# Designing a nanobody against an Acinetobacter DUF4116 protein

The target is a DUF4116 domain-containing protein from Acinetobacter kyonggiensis.

Target sequence: MALRKDGMAIRDILNPTSSMCLMAIENNPMSIQFIDNPSKDLCEYAVKLRPYAIQYIDVYYEDLWMKAVEQRAYVIQFLKEYSEKILKYALHCNPLSLKYIKKEFQSEVIINFALSKDATMKKYIR

Starting nanobody, numbered sequentially along the chain: DVQLVESGGGLVQPGGSLRLSCAASESIISINNMAWYRQGPGEQRELVAVILVGGDTVYADSVKGRFTISRDNAKNMVYLLMSNLRPEDTAVYYCNRPNSDPWGQGTQVTVSS

Computed backbone of the complex, before any changes:
């Protein structure tokens, strides 16, 4: 199997071994979307290589979200449930993150925090 | 071209230990993720362990708890400490940067009574 050359090919492998999953992730971290119930270690590896892989990780790991946002704040657009901590951290890392925070997550607390970092962000309030 | 040379393999009894070494011809260990792979008789080459630039490590399930990857940036070396070896660990072991060709010669590990 040529996972080293095309990690997305993991989607065609029934019951892949952990070694196959690691090789797929090394090639293309987005291949995690095709791995059933990935371990936390595997999720951390994928996100470290590419923060946008977080969008395909269904289990919520707060520490992993903190790392993903620190690497690329705009991944906040993929947050599935309101978390004041993660939202504030995204705005702390980059106030322009407000542009990518869903309307339903723009609570008064979040809006005030964003404006305290950069008042020009008011144009992204929804 | 950077050369990676594996060493430290040998014949060992089940339950034994070995430490594999990977020497690099240039100072590339500190700036790359590094990995150990193995290829057993009639098997496909498989990833065994990874050490990230930041020091985090990831292991295949088959070796977790028995193998430890480490590196020494000053010596430009990567290591694989293998303990509690089993016959199924018999393979040629290779180190490389992930997603990189070519491969070195590797080092043979044989676990046999």
């Amino acid at each position: 199997m040529a996972l080293r050359k095309d990690g997305m090919a993991i989607r065609d492998i029934l019951n892949p071994t952990s070694s196959m999953c690691l090789m797929a992730i090394e090639n293309n971290p987005m291949s995690i979307q095709f791995i059933d119930n990935p371990s936390k270690d595997l999720c951390e590896y994928a996100v470290k290589l590419r923060p946008y892989a977080i969008q395909y990780i269904d289990v919520y790991y707060e520490d992993l979200w903190m790392k993903a946002v620190e690497q690329r704040a705009y991944v906040i657009q993929f947050l599935k449930e309101y978390s004041e901590k993660i939202l504030k951290y995204a705005l702390h890392c980059n106030p322009l993150s407000l542009k990518y925070i869903k309307k339903e997550f723009q609570s008064e607390v979040i809006i005030n925090f964003a404006l305290s970092k950069d008042a020009t962000m008011k144009k992204y309030i929804r | 071209d950077v050369q990676l040379v594996e060493s430290g393999g040998g014949l060992v009894q089940p339950g034994g230990s070995l430490r594999l070494s990977c020497a690099a011809s240039e100072s590339i260990i500190s700036i790359n993720n590094m990995a150990w792979y193995r290829q057993g008789p009639g098997e496909q080459r498989e990833l065994v362990a990874v050490i990230l630039v930041g020091g985090d490590t990831v292991y295949a399930d088959s070796v977790k708890g028995r193998f430890t990857i480490s590196r020494d940036n000053a010596k430009n070396m990567v290591y694989l400490l293998m303990s509690n070896l089993r016959p199924e660990d018999t393979a040629v072991y290779y180190c490389n940067r992930p997603n990189s060709d070519p491969w070195g010669q590797g080092t043979q590990v044989t676990v046999s009574s």

The complexes here are modelled and the binding outcomes predicted from them, so nothing is measured.

## Asn99→Phe

In the binder's CDR3, Asn99 hydrogen-bonds to the backbone of target Glu26. What happens with an aromatic ring there? The modelled interaction gets weaker, and the starting design remains the template. The mutant has no reliable placement on the target, perhaps because phenylalanine is too bulky for this turn.

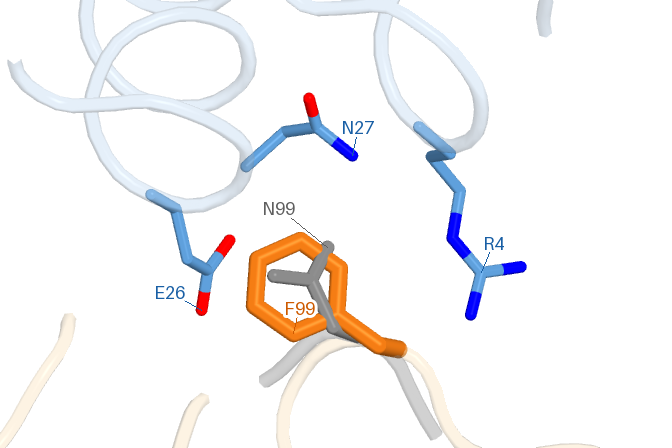
Asn99→Phe near target Arg4, Glu26 and Asn27, with the old side chain gray, the new one orange and target residues blue. Throughout, dashed lines are the polar contacts of just the one model drawn; the text counts only contacts that most of the models share.

## Asp56→Leu

Asp56, in CDR2, only grazes target Lys48. How does leucine compare? This mutant is predicted to bind better and becomes the template. Leu56 rests against target Glu44, so the substitution probably helps by adding nonpolar contact and removing a negative charge near that glutamate.

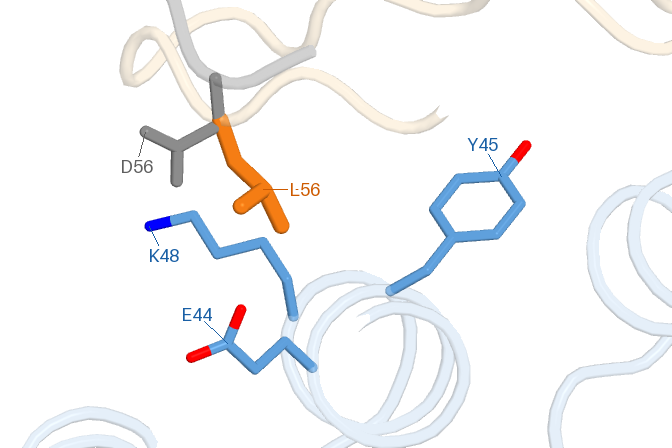
Asp56→Leu with target Glu44, Tyr45 and Lys48.

## Val50→Leu + Leu56→Trp + Ser100→Tyr

In CDR2, Val50 lies against target Tyr45 and Leu56 against Glu44, while the backbone of CDR3's Ser100 hydrogen-bonds to target Arg4. What if all three grow? The modelled interaction gets much weaker. No dependable pose emerges; crowding is plausible, but no single substitution can be blamed.

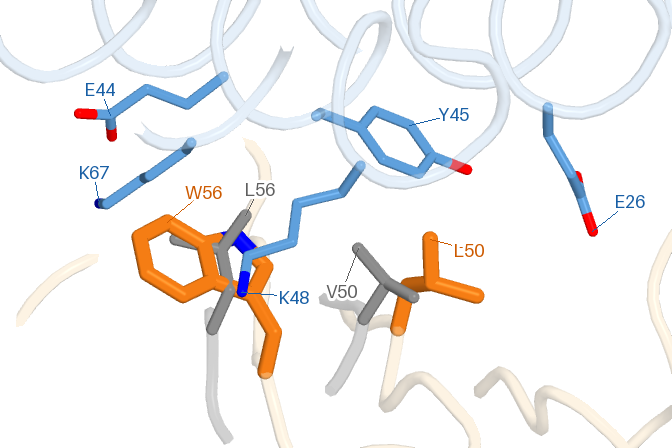
Leu56→Trp and Val50→Leu near target Glu26, Glu44, Tyr45 and Lys48.

## Tyr59→Arg + Asn96→Asp

Tyr59 in CDR2 brushes target Leu22, and Asn96 in CDR3 has no lasting contact. What do charges do here? The mutant is predicted to bind far worse, and its position is uncertain. Such sparse original contacts do not explain the loss.

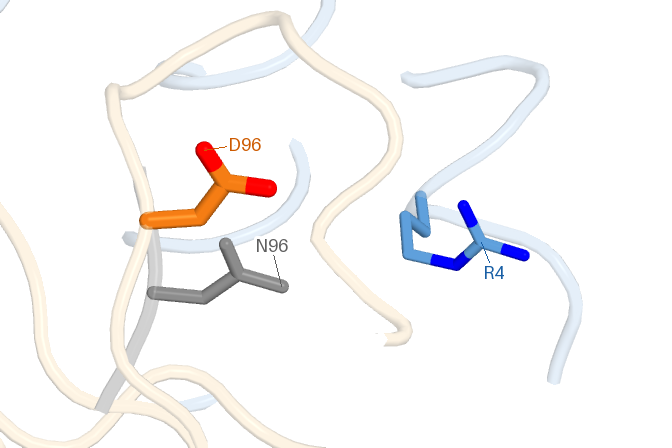
Asn96→Asp with target Arg4.

## Asn99→Gly

Glycine removes the Asn99 side chain that bonds to the target's Glu26 backbone. Does that matter? Predicted binding is about the same, and the template keeps asparagine. Gly99 only skims target Arg4 and Glu26, suggesting that the bond is dispensable and that phenylalanine's problem is its size.

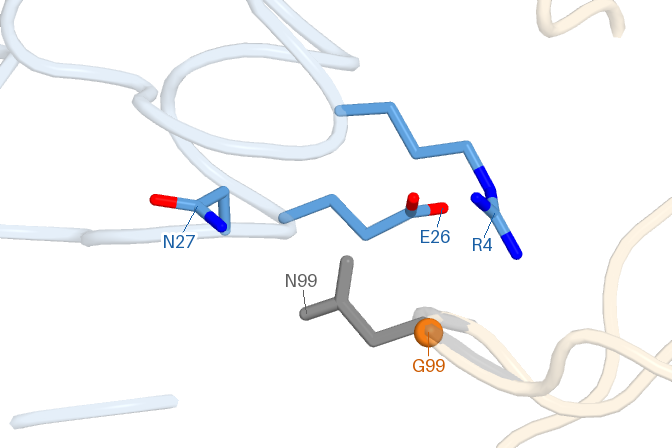
Asn99→Gly with target Arg4, Glu26 and Asn27.

## Val50→Asp + Leu56→Asn

What if the binder's Val50 and Leu56, which cover target Tyr45 and Glu44, both turn polar? The modelled interaction weakens sharply. The model finds no convincing complex. Burying a charge against the tyrosine ring could be costly, though losing leucine may also contribute.

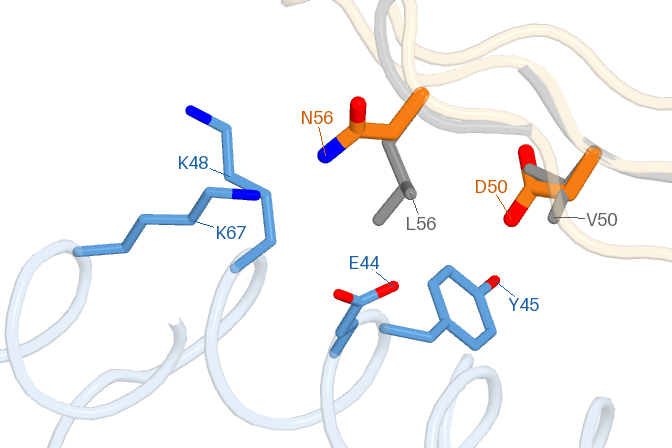
Leu56→Asn and Val50→Asp near target Glu44, Tyr45 and Lys48, with the mutant laid onto the template's pose.

## Val50→Trp + Asn99→His

Binder Val50 meets target Tyr45, and Asn99 the backbone of Glu26. How do rings fare at both sites? This mutant is predicted to bind much worse. It has no settled pose, possibly because one or both rings lack room.

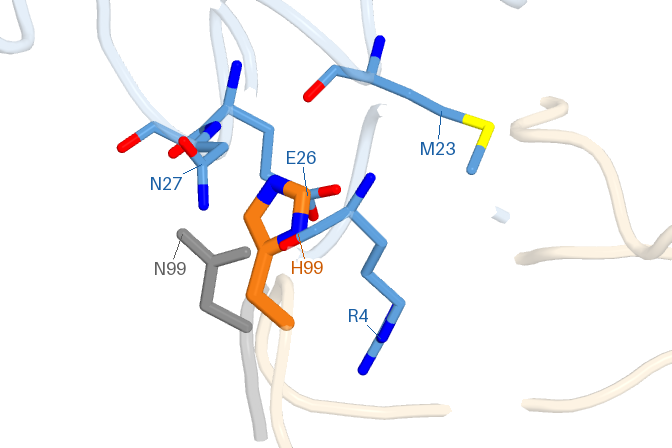
Asn99→His near target Arg4, Met23, Glu26 and Asn27, with the mutant superposed on the template's pose.

## Leu52→Gly + Val58→Ile

In CDR2, Leu52 contacts target Tyr45 and Lys48, while Val58 contacts Leu22 and Tyr45. What comes of shrinking one and enlarging the other? The modelled interaction gets far weaker, with no trustworthy docking. Glycine presumably leaves a gap over Tyr45, although isoleucine could also fit poorly.

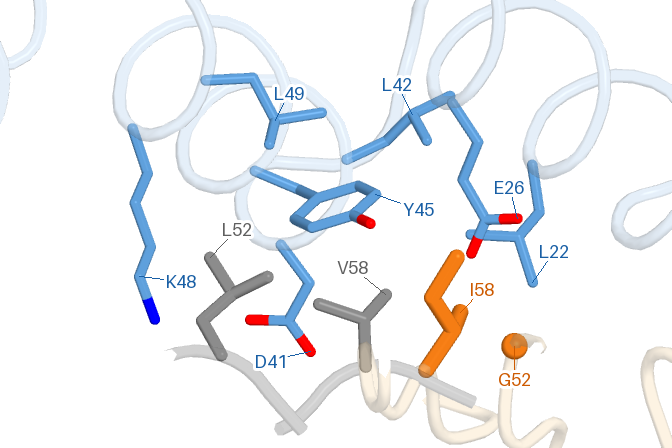
Val58→Ile and Leu52→Gly near target Leu22, Tyr45, Lys48 and Leu49.

## Leu52→Pro + Tyr59→Gln

Binder Leu52 covers target Tyr45 and Lys48, and Tyr59 lightly meets Leu22. How do proline and glutamine serve instead? Much worse binding is predicted, and the placement is unreliable. Proline may distort the CDR2 backbone as well as shorten its reach, but its effect is not isolated.

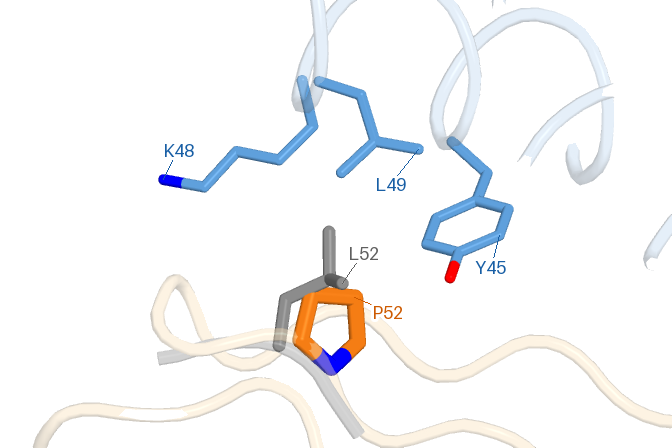
Leu52→Pro with target Tyr45, Lys48 and Leu49.

## Asn33→Arg + Leu52→Tyr

Asn33 in CDR1 just reaches target Leu49, near Leu52's contact with Tyr45 and Lys48. What do larger side chains bring? The modelled interaction is much weaker, without a clear binding position. Either could crowd the helix, and arginine might be repelled by target Lys48.

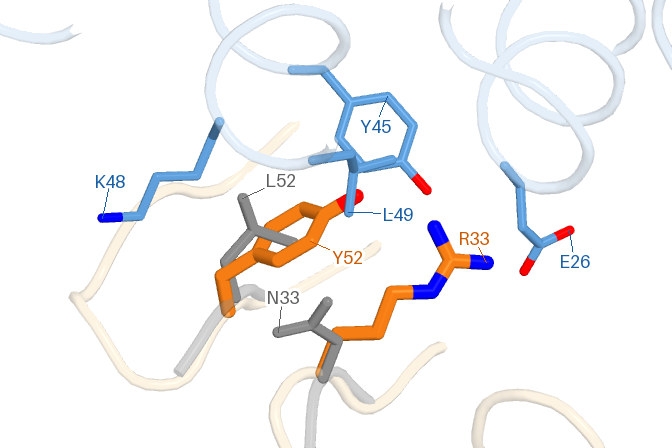
Leu52→Tyr and Asn33→Arg near target Glu26, Tyr45, Lys48 and Leu49, with the mutant laid onto the template's pose.

## Met34→Ile + Leu52→Glu + Leu56→Asp

CDR1's Met34 makes no persistent contact, whereas Leu52 lies on target Tyr45 and Lys48, and Leu56 on Glu44. How does this more acidic mutant fare? It is predicted to bind far worse. No credible pose appears, so any attraction to Lys48 seems insufficient to offset the lost leucines or the change at Met34.

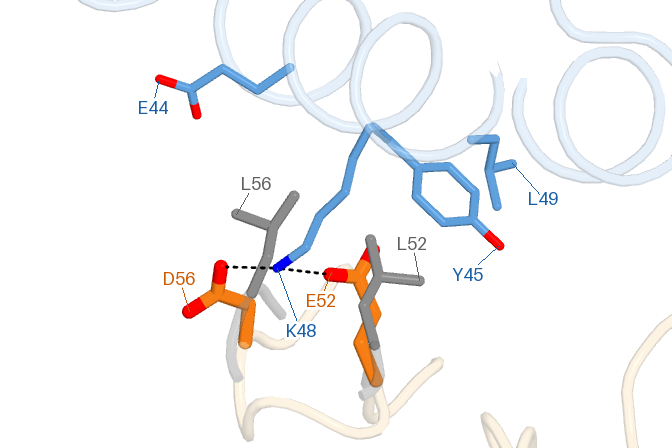
Leu52→Glu and Leu56→Asp with target Glu44, Tyr45, Lys48 and Leu49.

## Val50→Pro + Tyr59→Gly + Asn99→Gly

Binder Val50 touches target Tyr45, Tyr59 grazes Leu22, and Asn99 bonds to Glu26. What follows from giving them proline and glycines? The modelled interaction weakens greatly, and the pose is in doubt. Since Asn99→Gly alone is neutral, suspicion falls on the other substitutions, which could unsettle the strands of CDR2.

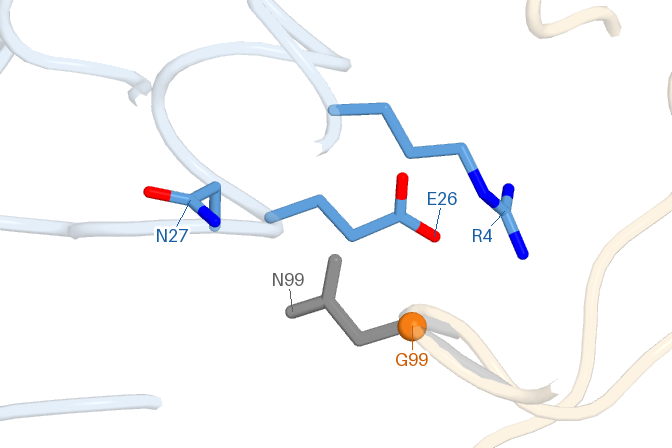
Asn99→Gly near target Arg4, Glu26 and Asn27, with the mutant superposed on the template's pose.

## Leu52→Thr + Leu56→Asp + Val58→Ile

Together, these CDR2 residues cover target Leu22, Glu44, Tyr45 and Lys48. What does reshaping the patch do? The mutant is predicted to bind much worse and lacks a secure placement. The starting design docks with Asp56, so Thr52, Ile58 or the combination probably spoils the fit.

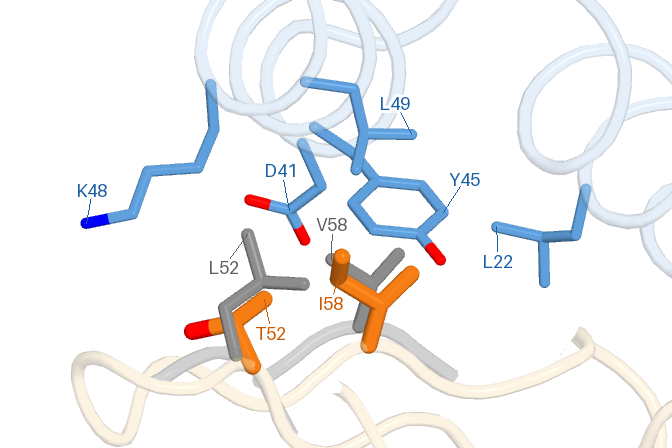
Val58→Ile and Leu52→Thr near target Leu22, Asp41, Tyr45 and Lys48.

## Val58→Arg + Asp101→Trp

Binder Val58 sits against target Leu22 and Tyr45, while CDR3's Asp101, initially salt-bridged to target Arg4, only brushes it in this template. What is the effect of arginine and tryptophan? The modelled interaction gets far weaker. The complex is poorly defined; a long, charged side chain likely suits valine's nonpolar niche badly, though tryptophan may share responsibility.

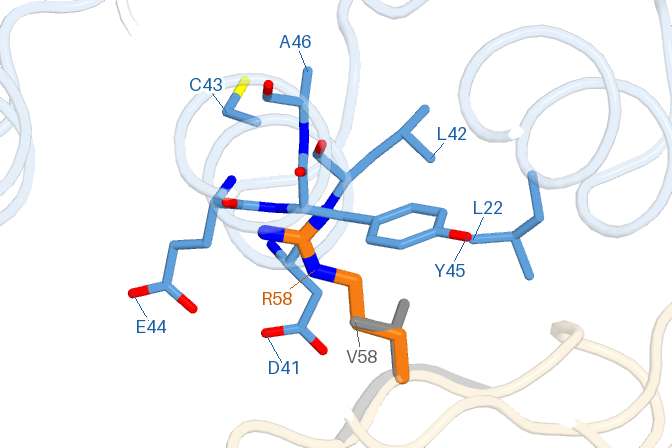
Val58→Arg near target Leu22, Asp41 and Tyr45, with the mutant laid onto the template's pose.

## Pro98→His + Ser100→Gly

In CDR3, Pro98 leans on target Glu26, and Ser100's backbone bonds to Arg4. What happens with histidine and glycine? The mutant is predicted to bind far better and becomes the template.

His98 keeps the Glu26 contact, reaches target Tyr45 and Leu49, and hydrogen-bonds to Tyr45. Gly100 preserves the backbone bond. Target Arg4 also gains hydrogen bonds from the binder's Arg97 backbone and framework Tyr37, which now presses against it. Histidine's reach and glycine's flexibility may together seat the loop better; neither is tested alone.

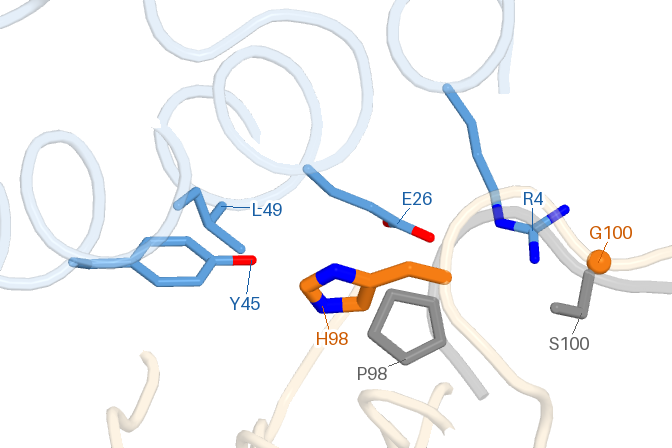
Pro98→His and Ser100→Gly with target Arg4, Glu26, Tyr45 and Leu49.

## Ala35→Gly + Val50→Thr + Asp101→Glu

Val50 contacts target Tyr45, while CDR1's Ala35 and now CDR3's Asp101 have no regular partner. Where do these modest substitutions lead? The modelled interaction gets stronger, and all three enter the template.

Thr50, shaped much like valine, stays on Tyr45. Gly35 remains out of contact, Glu101 grazes target Lys5, and framework Glu46 settles against target Ser19. Yet His98 loses its Tyr45 hydrogen bond and its Leu49 contact, so the contacts do not clearly explain the gain.

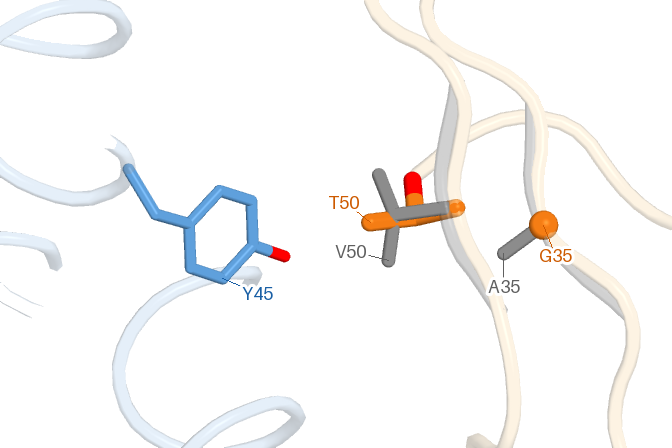
Val50→Thr and Ala35→Gly with target Tyr45.

## Ile31→Lys + Asn99→Gly

Ile31 in CDR1 makes no sustained contact, while Asn99 now bonds to target Glu26 through its own backbone as well as to the glutamate's backbone. What do lysine and glycine change? The modelled interaction holds roughly level, and the template is retained. Lys31 finds no partner, and Gly99 keeps the bond made by its own backbone, which may suffice.

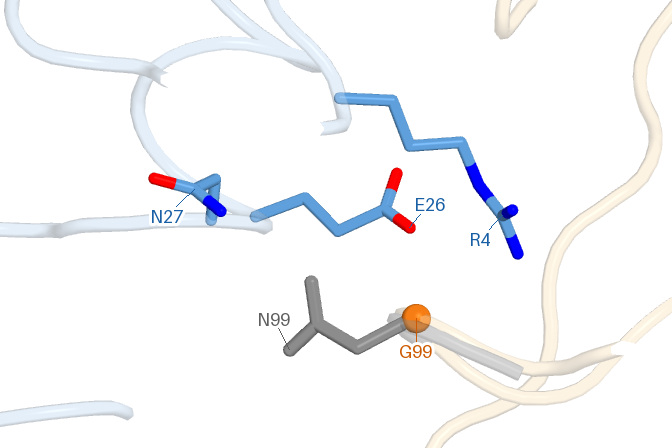
Asn99→Gly with target Arg4, Glu26 and Asn27.

## Met34→Ile + Asn99→Gly

Binder Met34 has no stable target contact, and Asn99 bonds to target Glu26. How does glycine fare with isoleucine as its companion? This mutant is predicted to bind far worse, so the template stands.

Gly99 merely brushes target Arg4. Binder Asn33 gains a hydrogen bond to Glu26, but Tyr37 stops packing against Arg4 and Glu26, and Glu46 loses its hydrogen bond to target Ser19. Because Gly99 is tolerated in the preceding mutant, Ile34 is the likelier cause, perhaps by disturbing the nanobody's core.

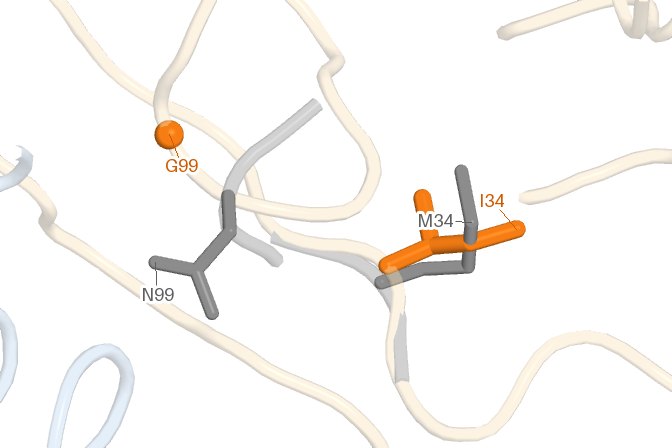
The Asn99→Gly and Met34→Ile sites, with the template laid onto the mutant's pose and no target residue close enough to be drawn.

## What this target wants

The best design carries Ala35→Gly + Val50→Thr + Asp56→Leu + Pro98→His + Ser100→Gly + Asp101→Glu. It has a confidently modelled interface and is predicted to bind far better than the start.

Final sequence: DVQLVESGGGLVQPGGSLRLSCAASESIISINNMGWYRQGPGEQRELVATILVGGLTVYADSVKGRFTISRDNAKNMVYLLMSNLRPEDTAVYYCNRHNGEPWGQGTQVTVSS

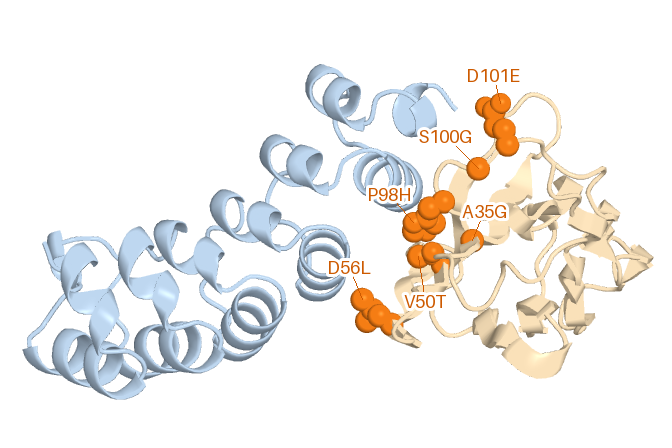
The final complex, with the target pale blue, the binder pale orange and side chains that differ from the start as orange spheres.

The predictions favor a close-fitting, mostly nonpolar CDR2 around target Tyr45. That means a small branched residue at binder position 50, valine at 58 to reach target Leu22, and leucines at 52 and 56, both finally resting on target Lys48. In CDR3, they favor His98 against target Glu26 and Tyr45, paired with Gly100, and asparagine or glycine at 99. Much of this loop's hydrogen bonding to target Arg4 and Glu26 uses its backbone.

The framework supplies the rest. Tyr37 meets target Arg4 and Glu26, Trp103 lies on Arg4, and Leu47 covers Leu22 and Met23. Glu46, Ala60 and Asp61 engage target Ser18 and Ser19, and Lys64 forms a salt bridge with target Asp41. These residues are never varied, so their importance is inferred from contacts.

The predictions disfavor phenylalanine at binder position 99. They also argue against bulk, charge or proline at 50, and against replacing Leu52, Val58, Tyr59 or Met34, although those warnings all come from mutants with several substitutions.